# A minibinder against Phage PVL protein

Target, Phage PVL protein: MKIKVKTRMTFSELLQWAKENNVKSKTFSSSKFVNVHFDENGRVNCTNVGFFDIFIVWKEEEITKDTRLDLIVRFIGRINNDSLYTINHMSINEHLSRFAETLTTHFYVENEDRELILIWKDGELVE

Starting binder: MVEVELELPGGKSAKAEMEGDEIVIYLRKVKDPKTVRDIVEKLFRAVANSESVEVEMTELSGNNAVVTVRNVKISEKQLEQAMLELSFYVFNQ

A model of the two together, with the target as the first chain:
């Protein structure tokens, strides 16, 4: 399953990734609010970028049950058999190993637009 | 002794220490301390499938609490799951 994963990059990592992915007509903002702009020809325009600037890139990746993600978990509560939700930064396999697999029904992640993307249901990654 | 710990944003935490038929739960920064005893009682009675579970609570400053659960025999896996559910009720209300 391929999804866009929130990835933290330095300036050099951003440049390497942008080269490999032929990035054009796009702007990335750093943790220090510095902009790096790739124009329509793929040329870089930026000013005053620091070595400690961190850029968030939504990078398409093949995910597995061992990929660490900000998981939104639906599980069944024992008091009333209610659907309960929590967020845990871990892999699917880590969560299922630590907590009761029989009570875990769904895993989701948020995408860039804050929409919930179902990634696992009842023991299987969603294809 | 079995030890389970959950750390949440904002300095909130829940830690359980289980030995024999007793569990001691340390809670930091709960939303409403007055509801905690009843939530813990209902939860662990459900998890253990036992009405014999008894709960005592000491409220501390800063919305902290220490909760003692007695007459409870559950597995480590059941404790992990119970603590996950408890954190939902005591921090997200």
């Amino acid at each position: 399953m391929k999804i866009k994963v929130k990835t933290r990059m330095t300036f050099s990592e951003l440049l390497q990734w942008a080269k490999e992915n032929n990035v054009k007509s796009k702007t990335f903002s750093s943790s220090k609010f510095v902009n790096v702009h790739f124009d329509e020809n793929g040329r870089v325009n930026c000013t005053n970028v620091g070595f400690f600037d961190i850029f968030i890139v939504w990078k398409e990746e093949e995910i597995t049950k061992d990929t660490r993600l900000d998981l939104i978990v639906r599980f069944i509560g024992r008091i009333n058999n209610d659907s309960l939700y929590t967020i845990n930064h871990m892999s699917i396999n880590e969560h299922l190993s630590r907590f009761a697999e029989t009570l875990t029904t769904h895993f989701y992640v948020e995408n860039e637009d804050r929409e919930l993307i179902l990634i696992w249901k009842d023991g299987e990654l969603v294809e | 002794m079995v030890e389970v710990e959950l750390e949440l944003p904002g300095g909130k935490s829940a830690k359980a220490e289980m030995e024999g038929d007793e569990i001691v739960i340390y809670l930091r920064k709960v939303k409403d301390p007055k509801t905690v005893r009843d939530i813990v009682e209902k939860l662990f009675r459900a998890v253990a499938n036992s009405e014999s579970v008894e709960v005592e609570m000491t409220e501390l400053s800063g919305n902290n609490a220490v909760v003692t659960v007695r007459n409870v025999k559950i597995s480590e896996k059941q404790l992990e799951q119970a603590m996950l559910e408890l954190s939902f009720y005591v921090f997200n209300q």

All structures and effects described here are a model's predictions, plausible but not verified by measurement.

## Around target Arg78 and Ile79

Does the binder's Glu85Gln variant gain or lose affinity for the target?

It is predicted to lose affinity. Glu85, on binder helix 2, lies against target Gly77, Arg78 and Leu84 and hydrogen-bonds to the backbone of Arg78 and Ile79. With glutamine, the binder cannot be placed reliably. Since the size hardly changes, that backbone probably prefers a charged carboxylate to a neutral amide. The starting binder remains the parent, the best design so far.

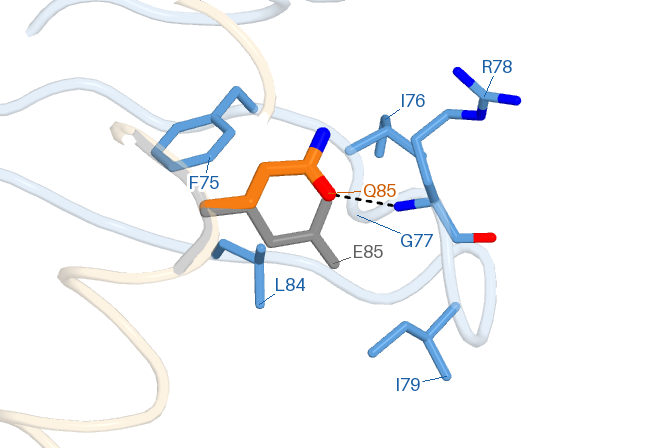
Glu85Gln, with the old side chain in gray, the new one in orange and target residues, including Gly77, Arg78 and Ile79, in blue. Only one of the repeated predictions is pictured each time, with dashes for its possible hydrogen bonds; the text follows the consensus of the predictions, so the two can differ.

Is Ala46Val tolerated without loss of affinity?

Yes, and predicted affinity even improves. On binder helix 1, valine keeps alanine's contact with target Arg78 and adds a backbone hydrogen bond to it. Elsewhere, binder Lys77 gains contact with target Glu101, binder Gln81 trades its packing and hydrogen bond at target Ala100 for contacts with Glu101 and Thr102, and binder Val47 leaves target Arg78. The gain may therefore reflect a small resettling of the interface. Val46 is carried forward.

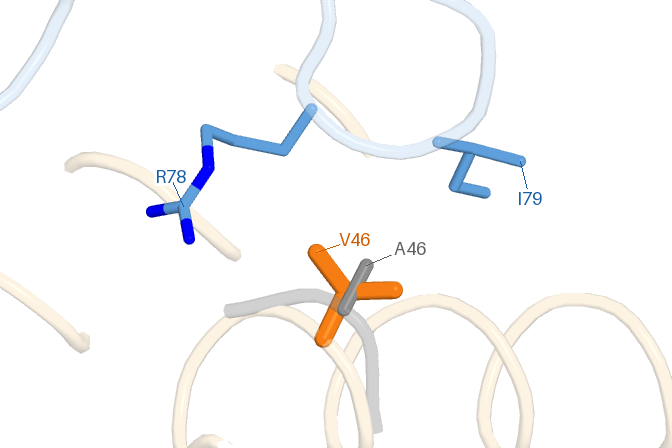
Ala46Val beside target Arg78 and Ile79.

How is binding affected by Glu85Tyr?

Very negatively, the model predicts, so the parent keeps Glu85. No dependable bound structure emerges. A bulky aromatic ring probably cannot fit where glutamate does or reproduce its hydrogen bonds to the backbone of target Arg78 and Ile79.

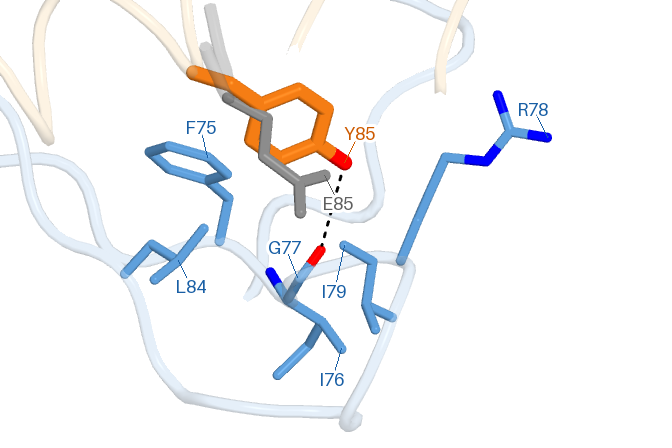
Glu85Tyr near target Gly77, Arg78, Ile79 and Leu84.

## Helix 2 against the target's loops and strands

Is Glu80Gln expected to enhance or reduce affinity?

It is expected to reduce it sharply, and the edit is dropped. Binder Glu80 rests against target Arg98 and Phe99 and forms a salt bridge with the arginine. The variant has no trustworthy placement, which suggests that this parent depends on the charge pair.

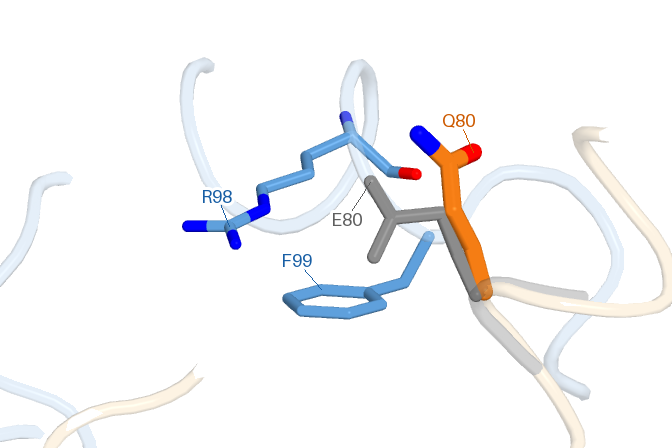
Glu80Gln beside target Arg98 and Phe99.

Does Glu80Leu raise or lower affinity for the target?

It lowers predicted affinity, so Glu80 stays. Leucine still touches target Arg98 and Phe99 but cannot form the salt bridge, and packing alone apparently does not compensate. The contacts do not explain why leucine costs less than glutamine.

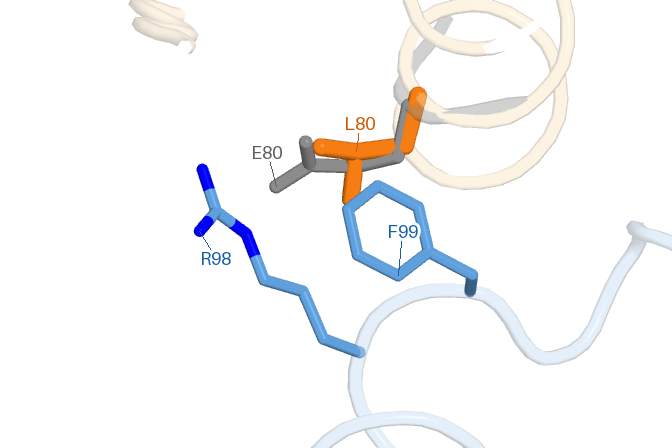
Glu80Leu with target Arg98 and Phe99.

Can the binder take Leu84Ile without losing affinity?

No, the predicted loss is large, and the parent stands. Binder Leu84 nestles among target Phe75, Thr86, Phe99 and Thr102, whereas the isoleucine variant finds no convincing fit. The two side chains match in size and are both hydrophobic, so shape is the likely cause: isoleucine branches next to the backbone, leucine one carbon farther out.

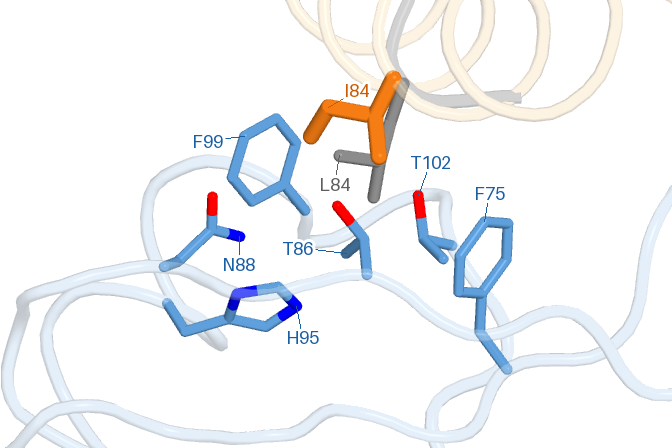
Leu84Ile laid onto the parent's pose, among target Phe75, Thr86, Phe99 and Thr102.

What does Leu84Arg do to binding?

It greatly weakens modelled binding and is not kept. The bound arrangement becomes uncertain. Arginine would bring a long, charged side chain to where leucine meets the rings of target Phe75 and Phe99, and burying that charge is probably costly.

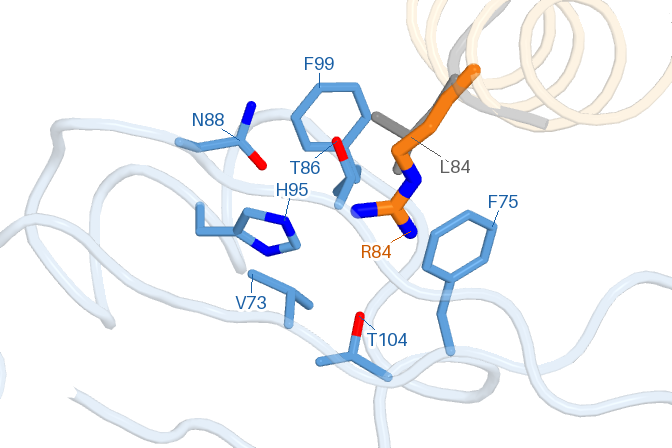
Leu84Arg near target Phe75, Thr86, His95 and Phe99.

Should Gln81Ala be expected to enhance affinity or reduce it?

It is expected to enhance it. Binder Gln81 touches target Arg78, Glu101 and Thr102, and alanine keeps only the latter two. No new contact accounts for the gain. Alanine favors helices, and its small size may let helix 2 settle more easily against the target loop. Ala81 joins Val46 in the parent.

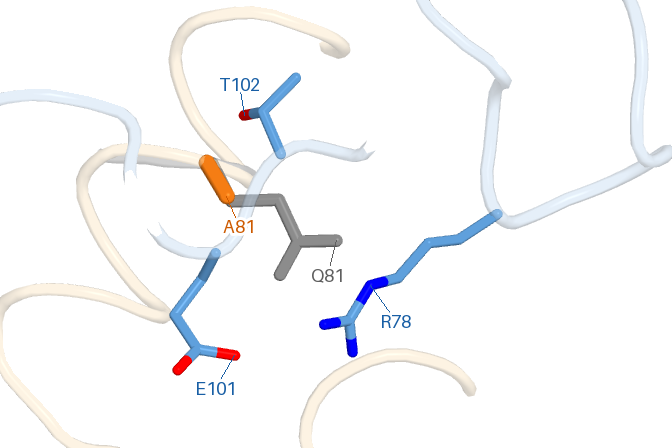
Gln81Ala with target Arg78, Glu101 and Thr102.

Does the Glu85Val variant gain or lose affinity?

It loses a great deal in the prediction, so Glu85 is retained. The model cannot settle on a complex. Valine's short, nonpolar side chain offers no hydrogen bonds to the backbone of target Arg78 and Ile79. Together with glutamine and tyrosine, it points to a need for the carboxylate.

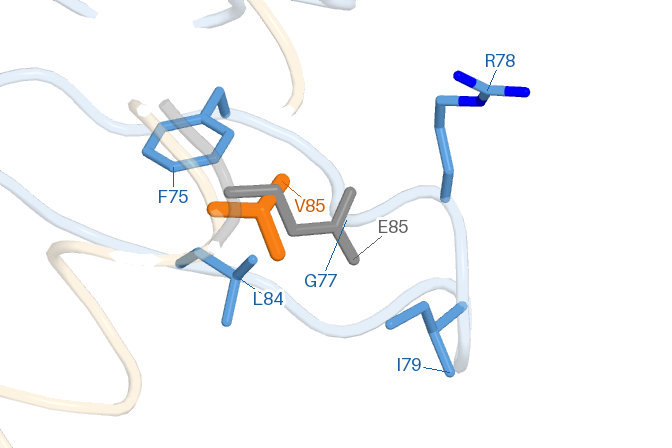
Glu85Val near target Gly77, Arg78, Ile79 and Leu84.

## Around target Arg98 and Phe99

Is Glu5Gln tolerated without loss of affinity?

Yes, with predicted affinity about unchanged. On binder strand 1, either residue makes a backbone hydrogen bond to target Arg98, an interaction that seems not to need the side chain's charge. With no clear gain, the parent keeps Glu5.

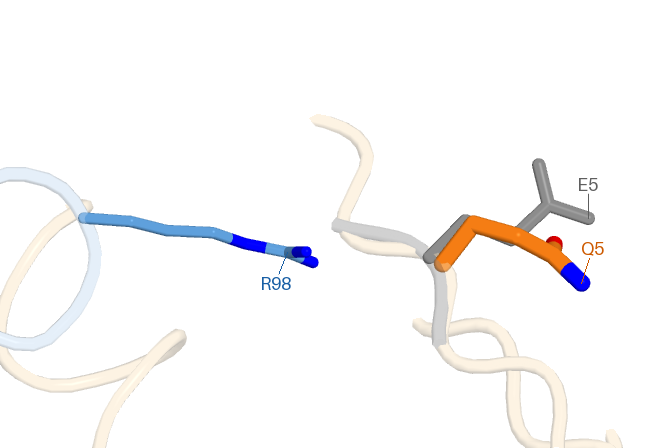
Glu5Gln beside target Arg98.

How does binding respond to Leu84Val?

It is predicted to suffer badly, and binder Leu84 stays. Leucine's fit against target Phe75, Thr86, Phe99 and Thr102 gives way to an unreliable complex. Valine is shorter and branches early like isoleucine, reinforcing the inference that this pocket needs leucine's shape as well as its hydrophobicity.

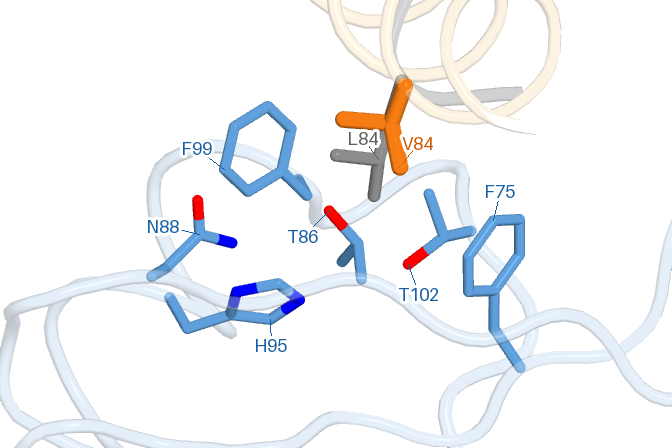
Leu84Val among target Phe75, Thr86, Phe99 and Thr102.

Is Leu6Met expected to strengthen or weaken binding?

It is expected to do neither, so the parent is unchanged. Methionine on strand 1 meets target Phe99 as leucine does, suggesting that either hydrophobic side chain serves. A new contact between binder Gln78 and target Glu101 brings no evident benefit.

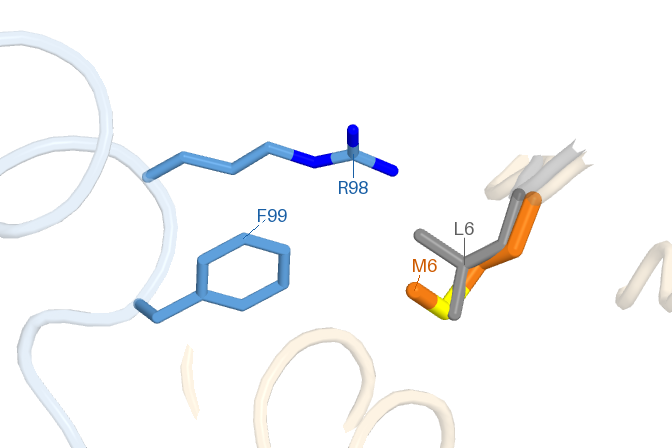
Leu6Met beside target Arg98 and Phe99.

## Around target Phe75, Ile79 and Leu84

Does Phe88Val bring a gain or a loss of affinity?

It brings a predicted gain. Phenylalanine at this helix 2 position contacts only target Leu84, while valine contacts both Leu84 and Phe75 on the target's strands. Removing the large ring may let the helix sit closer to this hydrophobic surface. Val88 is carried forward with Val46 and Ala81.

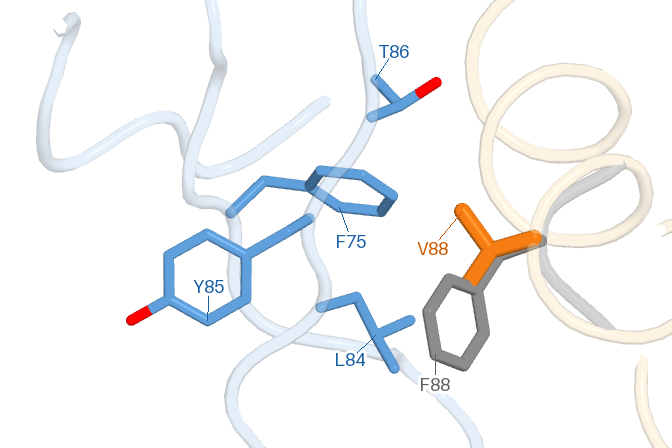
Phe88Val with target Phe75, Leu84, Tyr85 and Thr86.

Does the binder tolerate Tyr89Asn without losing affinity?

Yes, computed affinity is about the same, though the parent keeps Tyr89. The tyrosine, on helix 2, leans on target Ile79 and Leu84, which asparagine only grazes. Binder Glu85 also loses a contact with target Phe75. These contacts appear to contribute little.

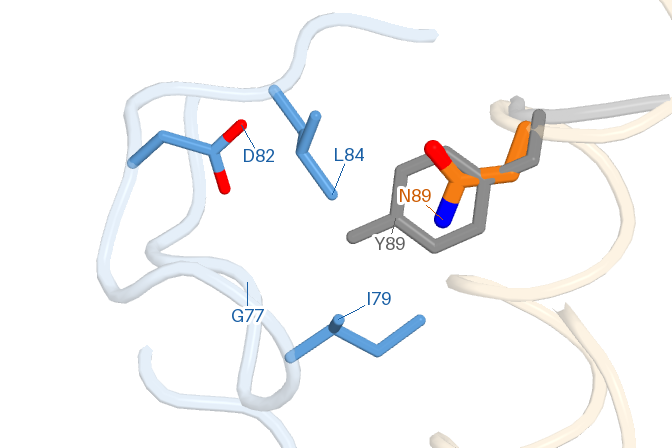
Tyr89Asn near target Ile79, Asp82 and Leu84.

How is binding affected by Val46Leu?

Hardly at all in the model, so Val46 stays. Valine touches target Arg78, and the longer leucine touches neighboring Ile79 instead. One contact with this loop seems about as useful as the other.

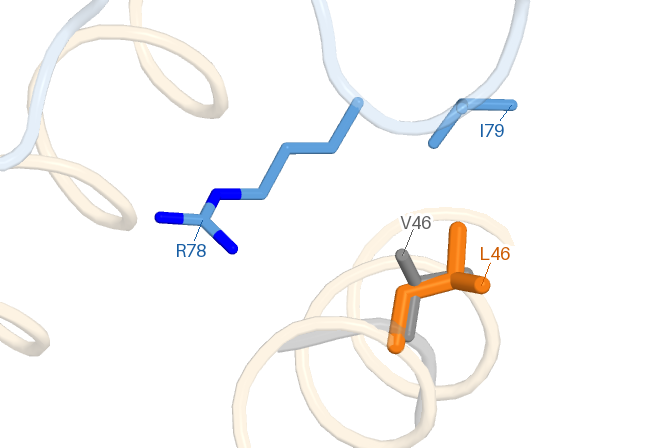
Val46Leu beside target Arg78 and Ile79.

Is Gln93Tyr expected to enhance or reduce affinity?

Neither effect is expected, and the edit is not kept. Glutamine, in the loop that ends the binder, has no consistent contact with the target. Tyrosine reaches target Thr86, but a contact made from a presumably mobile chain end may be worth little.

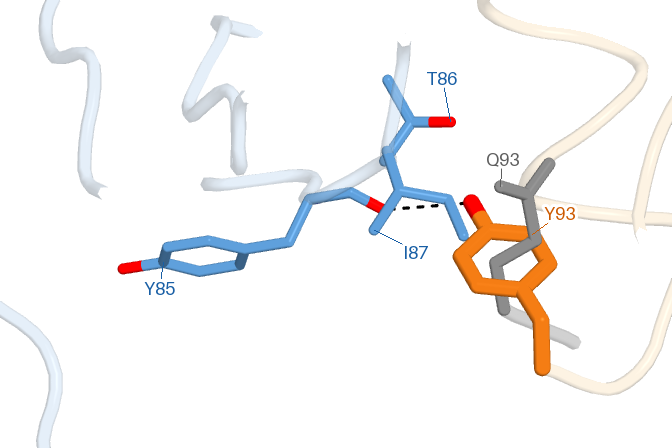
Gln93Tyr near target Tyr85, Thr86 and Ile87.

## Helix 2 at target Arg98

On the present parent, does Glu80Gln gain or lose affinity?

Neither; predicted affinity is about unchanged, and Glu80 stays. Glutamine keeps the packing against target Arg98 and Phe99 and replaces the salt bridge with a hydrogen bond to Arg98. The same edit is very costly in the earlier round, whose parent lacks Gln81Ala/Phe88Val. Those edits may make the interface less reliant on the charge pair, though neither can be credited alone.

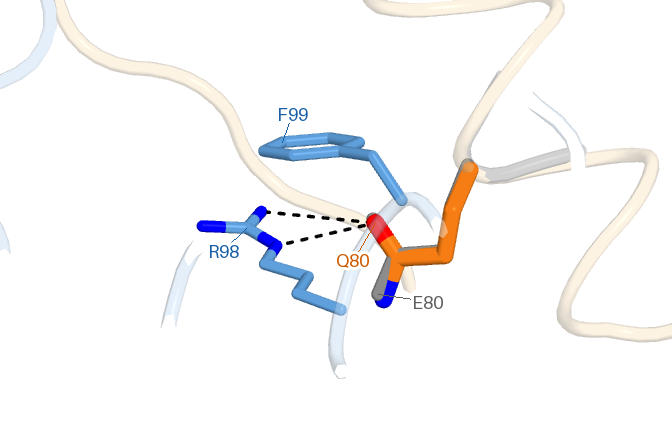
Glu80Gln with target Arg98 and Phe99.

## The whole interface

The best design overall carries Ala46Val/Gln81Ala/Phe88Val and is predicted to bind far better than the starting binder.

Its sequence: MVEVELELPGGKSAKAEMEGDEIVIYLRKVKDPKTVRDIVEKLFRVVANSESVEVEMTELSGNNAVVTVRNVKISEKQLEAAMLELSVYVFNQ

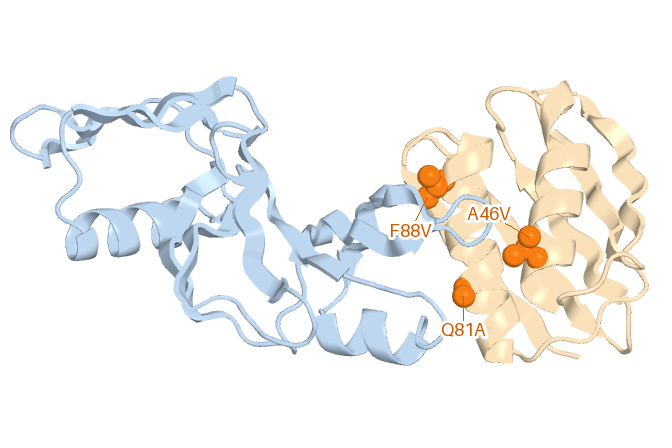
The whole final complex, with the target in pale blue, the binder in pale orange and the side chains that differ from the start as orange spheres.

The predictions favor an interface carried by binder helix 2, above all by positions 84 and 85. Position 84 wants leucine against target Phe75, Thr86, Phe99 and Thr102. Position 85 wants glutamate, hydrogen-bonded to the backbone of target Arg78 and Ile79. Glutamate is also the safest choice at binder position 80, opposite target Arg98, although the need for its charge depends on the rest of the design.

Around these anchors, the predictions favor modest nonpolar side chains on the binder: alanine at 81, valine at 88, and valine or leucine at 46. Binder positions 5, 6, 89 and 93 each accept the one alternative tried. The choices to avoid are early-branching or charged side chains at 84, uncharged replacements at 85, and leucine at 80.